Substitutions in a minibinder against fluoroacetyl-CoA thioesterase

The target is bacterial fluoroacetyl-CoA thioesterase.

Target sequence: MITQNLQWNSGVLKVGLSKTVQKTITEAQTLVFGRGALKELLATPSLTALMIEAAISTVDPVLPEGYVTIGKSSSVSYQNPTMIGMTVTVTAALAEIDKNRLVFEITAFDELGQIARGKHERIIVDAAAFMQKAHRRCDPVKNILK

Starting binder: SRFRRRLRAAERYVAAVAGSPRAGTPAYALARDLLETLLPPVRSGEQPERNLRILEAAARTFRREGIASALDR

In silico complex, binder last:
């Protein structure tokens, strides 16, 4: 079994690796609470999801088979509202690699200017091992049978 | 045409960012990737005017605030 000191900063996975994604905003990206006053606006959870998608799209495709990243933290500054029909362009760039911990710098623009910027941390994990750990934590059948 | 003049101006700016003495910094790498990713959609993409407006908006922000300040918080 290979040690957990795997060198991830090699080959294509290097600081500066980046990806840009785009999404045209529809009603699916809006969030309406109670009164519906902001129903035509890109919801901040949907913008955050696009930022996370950009980070995943940057790194997960170049990992060895069986490995993915999981989200660790996000810090987002939202600067301008975006409406249905506008297009959001999100760029994530790998800014730091510390063993299996990855830090991304992320920005988002629409047709009128910058709408958000932030940082996002992800952790490289063995997907099967992580899912087994999640099942052990959350499986109510195992807890009942003890 | 107006569109082609705007595209040429955008192309010059993207080249300037790529050729900057700071091009190796993380902030300039992020800016370059954003700007260079937008050029093909403007040249031959489905929504050339929309993508040119996004590219121009990014360039305007970077010129006004500086690339490092606009991207690094």
């Amino acid at each position: 079994m290979i040690t957990q000191n795997l060198q991830w900063n090699s080959g294509v996975l290097k600081v500066g690796l980046s990806k840009t994604v785009q999404k045209t905003i529809t009603e699916a990206q809006t969030l309406v609470f109670g009164r519906g006053a902001l129903k035509e606006l890109l919801a901040t959870p949907s913008l955050t999801a696009l930022m996370i998608e950009a980070a995943i799209s940057t790194v997960d495709p170049v990992l060895p088979e069986g490995y993915v990243t999981i989200g660790k933290s996000s810090s987002v500054s939202y600067q301008n509202p975006t409406m249905i029909g506008m297009t959001v362009t999100v760029t994530a760039a790998l800014a730091e690699i510390d063993k299996n911990r990855l830090v991304f710098e992320i920005t988002a623009f629409d047709e009128l200017g910058q709408i958000a910027r932030g940082k996002h941390e992800r952790i490289i994990v063995d997907a099967a091992a992580f899912m087994q750990k999640a099942h052990r934590r959350c499986d109510p059948v195992k807890n009942i049978l003890k | 045409s107006r569109f082609r003049r705007r595209l040429r101006a955008a192309e010059r700016y993207v080249a300037a960012v790529a050729g900057s003495p700071r091009a190796g910094t993380p902030a300039y790498a992020l800016a370059r990737d954003l700007l260079e990713t937008l050029l093909p959609p403007v040249r031959s993409g489905e929504q050339p005017e929309r993508n040119l407006r996004i590219l121009e908006a990014a360039a305007r922000t970077f010129r006004r605030e500086g690339i490092a300040s606009a991207l690094d918080r």

None of these binders has been made or assayed, so every structure and binding effect described here is a prediction.

Round 1. Binder Ala58, in helix 3, packs against target Phe109 and is changed to Leu. Predicted affinity falls sharply, and the starting design is kept. The variant cannot be placed on the target with confidence, so its contacts are unknown. The helix probably lies so close to the phenyl ring that a methyl group fits where a larger side chain does not.

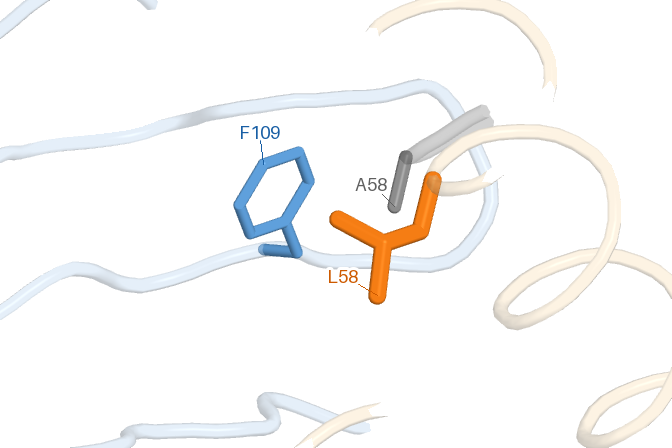
Binder Ala58 to Leu beside target Phe109, with the old side chain in gray, the new one in orange and target residues in blue. Here and below, any dashes link polar atoms that lie close in one sampled model; the discussion ignores those that don't recur across predictions.

Round 2. The substitution is binder Arg50 to Phe, in helix 3. The arginine hydrogen-bonds to target Thr87 and lies against both Thr87 and Glu111. The change is predicted to destabilize the complex and is dropped. No reliable binding mode emerges. A phenyl ring can neither supply that hydrogen bond nor complement the negative charge of Glu111, which may account for the loss.

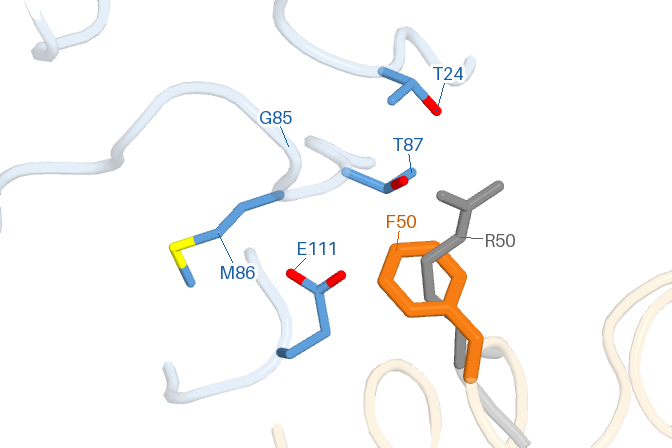
Binder Arg50 to Phe, overlaid on the earlier pose near target Gly85, Thr87 and Glu111.

Round 3. In helix 2, binder Asp33, which accepts a hydrogen bond from target Thr20, becomes Leu. Predicted affinity falls, so Asp33 stays. The variant's position on the target is uncertain. Leucine is similar to aspartate in shape but has no polar side-chain atoms, and it would presumably leave the nearby target hydroxyl groups without a partner.

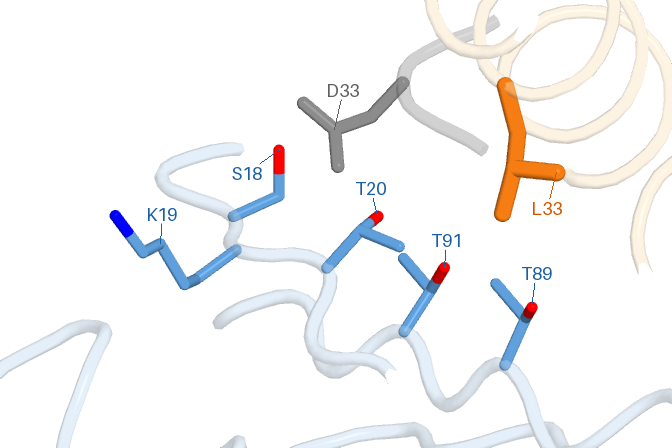
Binder Asp33 to Leu, overlaid on the earlier pose near target Ser18, Lys19 and Thr20.

Round 4. Binder Leu30, in helix 2, rests on target Thr91 and Thr107 and is replaced by Tyr. This is predicted to destabilize the complex severely, and it is discarded. No dependable arrangement of the two chains is found. The threonines sit on strands, which offer little depth, so a long, rigid ring may hold the helix away from the surface.

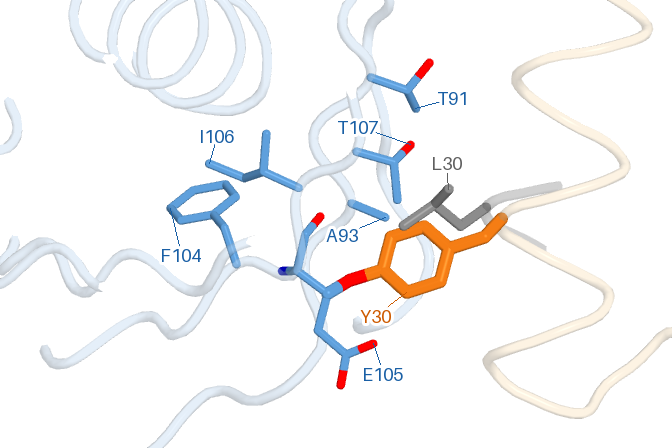
Binder Leu30 to Tyr among target Thr91, Ala93, Glu105 and Thr107.

Round 5. Three binder substitutions are combined: Leu30 to Thr, Leu34 to Asp and Arg73 to Gln. In helix 2, Leu30 contacts target Thr91 and Thr107, and Leu34 grazes Thr89. Arg73, in the terminal loop, lies near the similarly charged target Arg117. Predicted affinity falls a long way, and none of the three is kept. The docking is too uncertain to assign contacts. Making the face of helix 2 more polar could outweigh any relief of charge repulsion, although the effects cannot be separated.

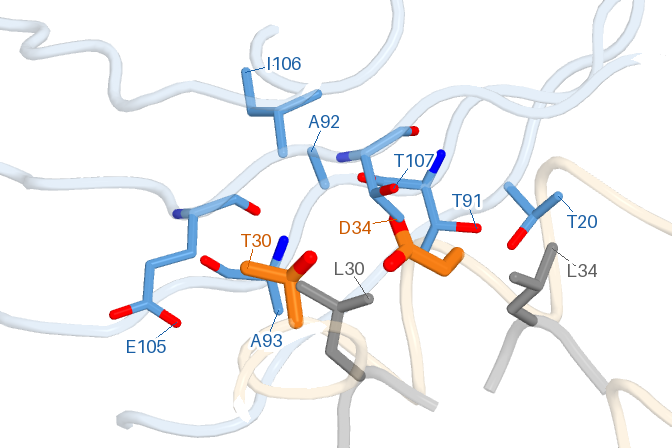
Binder Leu30 to Thr and Leu34 to Asp, overlaid on the earlier pose near target Thr20, Thr91 and Thr107.

Round 6. The binder receives Leu38 to Ala, Ile54 to Val and Ala70 to Leu. Leu38, in helix 2, just reaches target Gln22; Ile54, in helix 3, packs against Thr87, Asp110 and Glu111; and Ala70, in the terminal loop, brushes Gln114 and Arg117. The set is predicted to destabilize the complex and is dropped. No trustworthy pose results. Shortening two hydrophobic side chains may loosen the packing, but the added bulk at position 70 could also contribute.

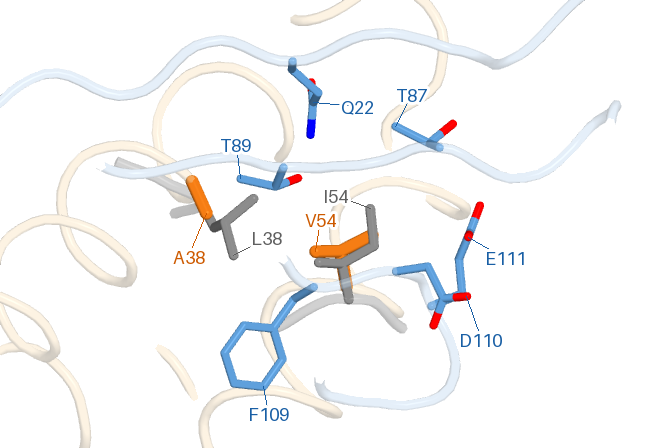
Binder Ile54 to Val and Leu38 to Ala near target Gln22, Thr87, Asp110 and Glu111.

Round 7. Binder Leu30, the partner of target Thr91 and Thr107, is changed to Phe. Predicted affinity falls, and the starting design remains the best design so far. The variant has no well-defined placement. The loss is smaller than with Tyr, so the hydroxyl may have added to the penalty, but the ring itself appears to fit poorly.

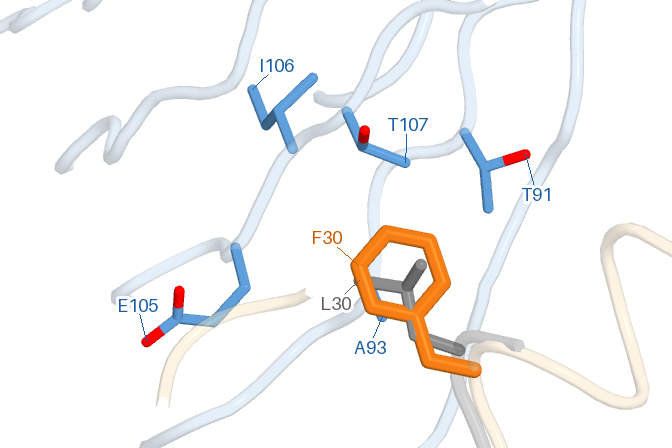
Binder Leu30 to Phe among target Thr91, Ala93, Glu105 and Thr107.

Round 8. Tyr replaces binder Arg50, which hydrogen-bonds to target Thr87 and leans on Glu111. The substitution is predicted to destabilize the complex and is not retained. Its contacts cannot be read with confidence. Tyr can donate a hydrogen bond yet fares much as Phe does, suggesting that the flexible reach or positive charge of arginine matters here.

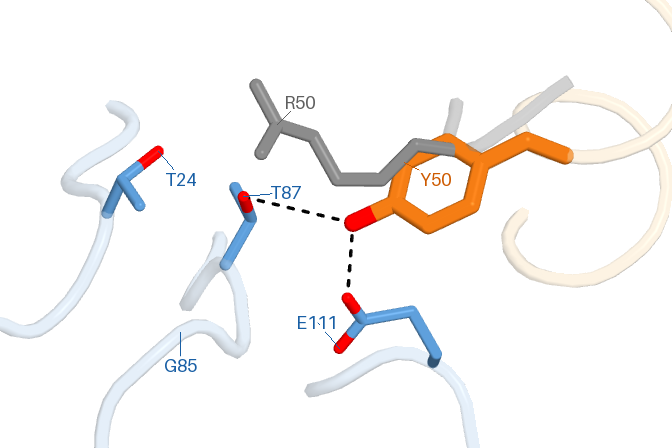
Binder Arg50 to Tyr near target Gly85, Thr87 and Glu111.

Round 9. Binder Asp33, hydrogen-bonded to target Thr20, is changed to Gln. Predicted affinity is essentially unchanged, and Asp33 is kept. The glutamine hydrogen-bonds to target Ser18 instead and packs against Ser18 and Thr91. One polar contact seems to compensate for the other, an exchange that leucine could not make.

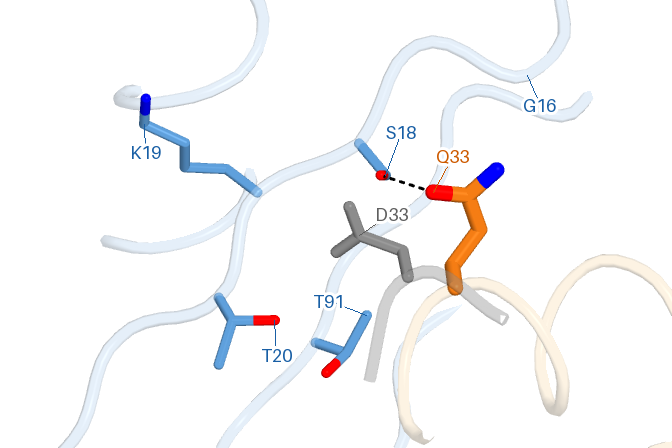
Binder Asp33 to Gln near target Ser18, Thr20 and Thr91.

Round 10. Binder Ile54, which sits against target Thr87, Asp110 and Glu111, becomes Phe. A steep fall in predicted affinity follows, and the substitution is rejected. The chains no longer adopt a convincing arrangement. The space where the target's strands meet the Glu111 loop probably accommodates a compact branched side chain but not a broad ring.

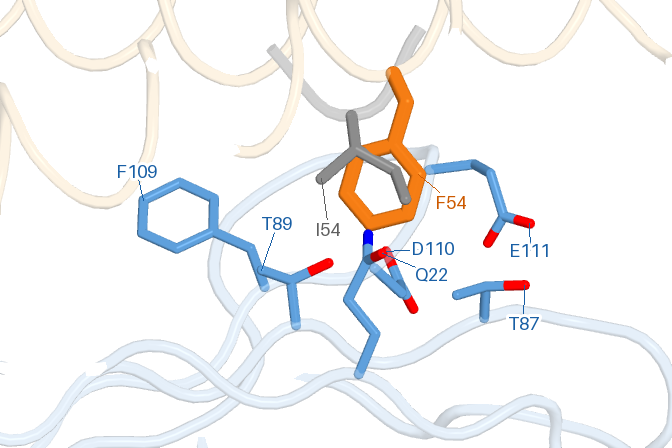
Binder Ile54 to Phe near target Thr87, Asp110 and Glu111.

Round 11. Helix 3 of the binder takes Arg53 to Tyr, Ile54 to His and Glu65 to Tyr. Arg53 lies against target Glu111, Ile54 contacts Thr87, Asp110 and Glu111, and Glu65 forms a salt bridge with Arg117. Together they are predicted to destabilize the complex greatly, and all are dropped. The binding mode is unresolved. A ring at position 54 is suspect after round 10, but Tyr65 also cannot form the salt bridge, and no single cause is isolated.

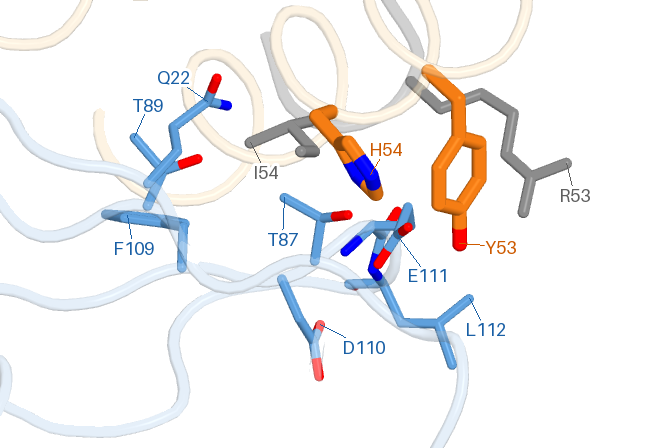
Binder Ile54 to His and Arg53 to Tyr, overlaid on the earlier pose near target Thr87, Glu111 and Leu112.

Round 12. Binder Thr61, one helical turn from Ala58 and also against target Phe109, is changed to Ile. Predicted affinity falls markedly, so Thr61 stays. No credible pose is obtained. Although isoleucine is a natural partner for an aromatic ring, its extra bulk may be too much here, and the threonine hydroxyl is lost as well.

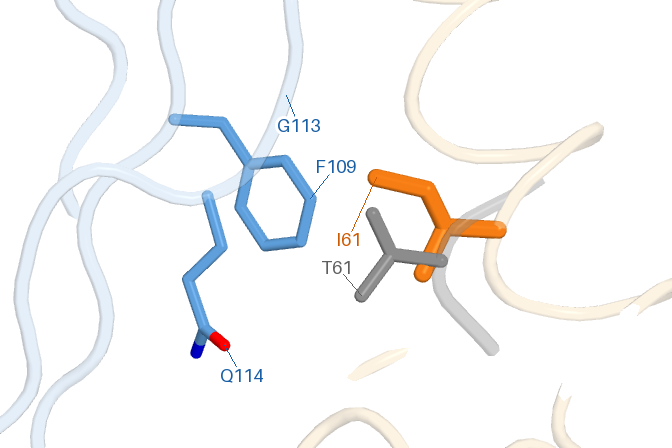
Binder Thr61 to Ile near target Phe109, Gly113 and Gln114.

Round 13. The binder substitutions are Ala15 to Ser, Leu30 to Ile and Arg53 to Gln. Ala15, in helix 1, makes no lasting contact with the target, Leu30 rests on target Thr91 and Thr107, and Arg53 lies against Glu111. The combination is predicted to stabilize the complex and becomes the best design so far. Ser15 remains off the interface, Gln53 still meets Glu111, and Ile30 packs against Thr91, Ala93 and Glu105. Binder Ala29 now touches target Gly16, while Asp33 gains contact with Lys19 and a hydrogen bond to the Thr20 backbone. Helix 2 may seat better on a compact, branched hydrophobic residue, but the credit belongs to the three substitutions jointly.

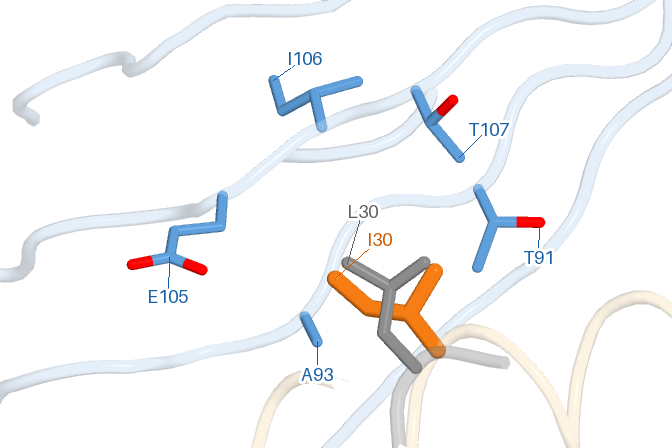
Binder Leu30 to Ile among target Thr91, Ala93, Glu105 and Thr107.

Round 14. Binder Asp33 is lengthened to Glu. In the best design so far, the aspartate hydrogen-bonds to target Ser18, Thr20 and the Thr20 backbone, and packs against Ser18, Lys19 and Thr91. Predicted affinity falls, and Asp33 is retained. Glutamate keeps the bonds to the Ser18 and Thr20 side chains but loses the backbone bond and the Lys19 contact, and binder Ala29 leaves target Gly16. The extra methylene may disturb the closer fit reached in round 13; the equally long Gln was tolerated, but it is uncharged and was tried before those contacts formed.

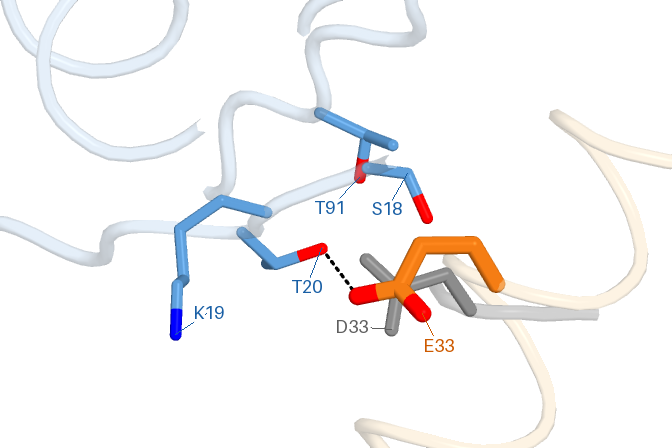
Binder Asp33 to Glu near target Ser18, Lys19, Thr20 and Thr91.

Round 15. In the terminal loop, binder Leu71 packs against target Thr107 and is changed to Lys. Predicted affinity rises substantially, and Lys71 is carried forward. The lysine has no persistent target contact. The backbone of binder Ser69 loses its hydrogen bond to target Arg117, and that of Ala70 loses its bonds to Gln114 and Arg117, while binder Glu65 regains the salt bridge with Arg117 seen in the starting design. A charged residue may favor solvent and release the tail, freeing Arg117 for helix 3, although these contacts do not fully explain so large a gain.

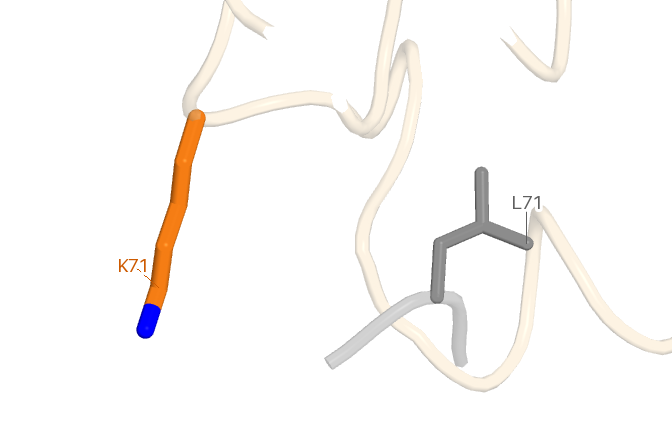
Binder Leu71 to Lys, with the earlier binder overlaid on the new pose and no target residue near enough to draw.

Round 16. Binder Phe62, in helix 3, packs against target Phe109 and is replaced by Tyr. The substitution is predicted to destabilize the complex strongly and is discarded. Tyr62 still contacts Phe109, so the contacts alone do not explain the loss. One possibility is that the added hydroxyl is buried without a hydrogen-bonding partner.

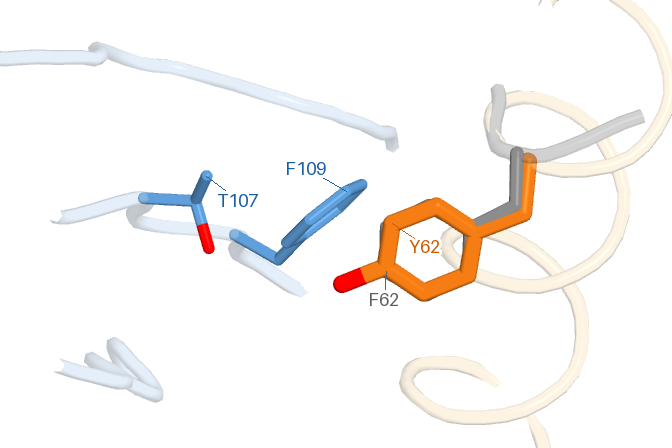
Binder Phe62 to Tyr near target Thr107 and Phe109.

Round 17. Binder Pro41, in helix 2, has no consistent contact with the target and becomes Met. This is predicted to stabilize the complex, giving a new best design so far. Met41 only skims target Gln22, while binder Pro26, at the other end of the helix, gains contact with Glu105. The benefit may be indirect: proline lacks the backbone NH used in helical hydrogen bonds, and replacing it could let helix 2 settle differently.

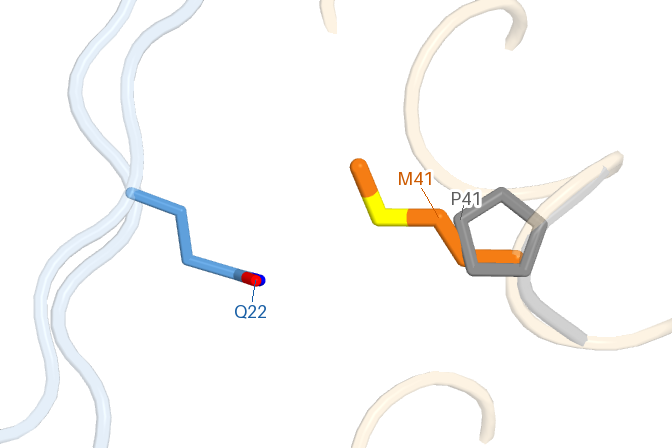
Binder Pro41 to Met near target Gln22.

Round 18. Binder Ala29, in helix 2, lies against target Gly16 and is enlarged to Leu. Predicted affinity falls, and Ala29 is kept. Leucine still touches Gly16, but binder Pro26 loses its contact with target Glu105. Glycine allows a close approach to the target backbone, and a larger partner probably props this end of the helix away.

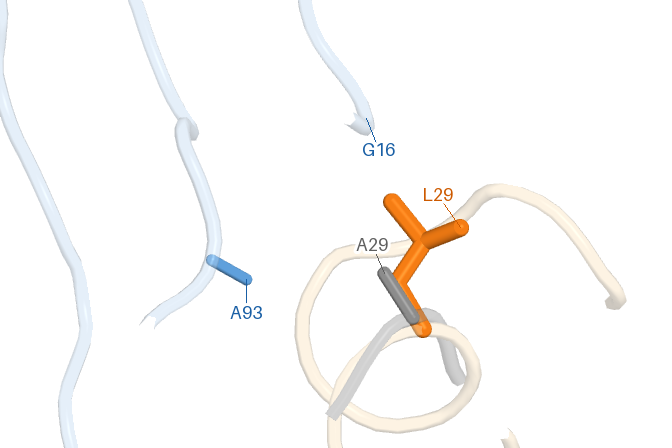
Binder Ala29 to Leu near target Gly16 and Ala93.

Round 19. Binder Pro26, which packs against target Ala95 and Glu105 at the start of helix 2, is changed to Ala. There is no appreciable change in predicted affinity, and Pro26 stays. Alanine contacts the same target residues, suggesting that a small nonpolar side chain suffices and the proline ring is not essential.

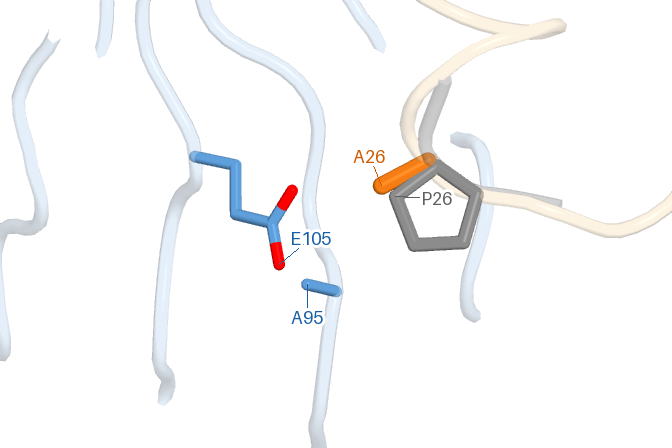
Binder Pro26 to Ala near target Ala95 and Glu105.

The best design overall is that of round 17, which carries Ala15 to Ser, Leu30 to Ile, Pro41 to Met, Arg53 to Gln and Leu71 to Lys. Its predicted affinity is far above that of the starting design, and its interface is modelled with confidence.

Final binder: SRFRRRLRAAERYVSAVAGSPRAGTPAYAIARDLLETLLPMVRSGEQPERNLQILEAAARTFRREGIASAKDR

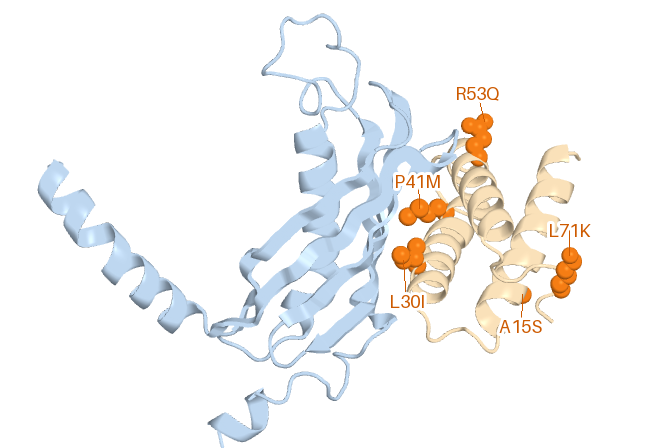
The final complex, with the target in pale blue, the binder in pale orange and side chains that differ from the start as orange spheres.

The predictions favor two helices lying close against the target's strands. On binder helix 2, they favor small residues at 26 and 29, facing target Ala95 and Gly16, and an aliphatic residue such as Ile at 30, over Thr91, Ala93, Glu105 and Thr107. Position 33 needs a polar side chain for target Ser18 and Thr20, with Asp preferred to Glu, and Met is preferred to Pro at 41. On binder helix 3, Arg50 pairs with target Thr87 and Glu111, Ile54 packs beside it, and Glu65 forms a salt bridge with target Arg117. Binder Leu34, Ala58, Thr61 and Phe62 surround target Phe109, and the tail does better with Lys than Leu at 71, despite losing contacts. The changes to avoid, by these predictions, are aromatic rings at binder positions 30, 50 and 54, added bulk at 29, 58 and 61, a nonpolar residue at 33 and a ring hydroxyl at 62.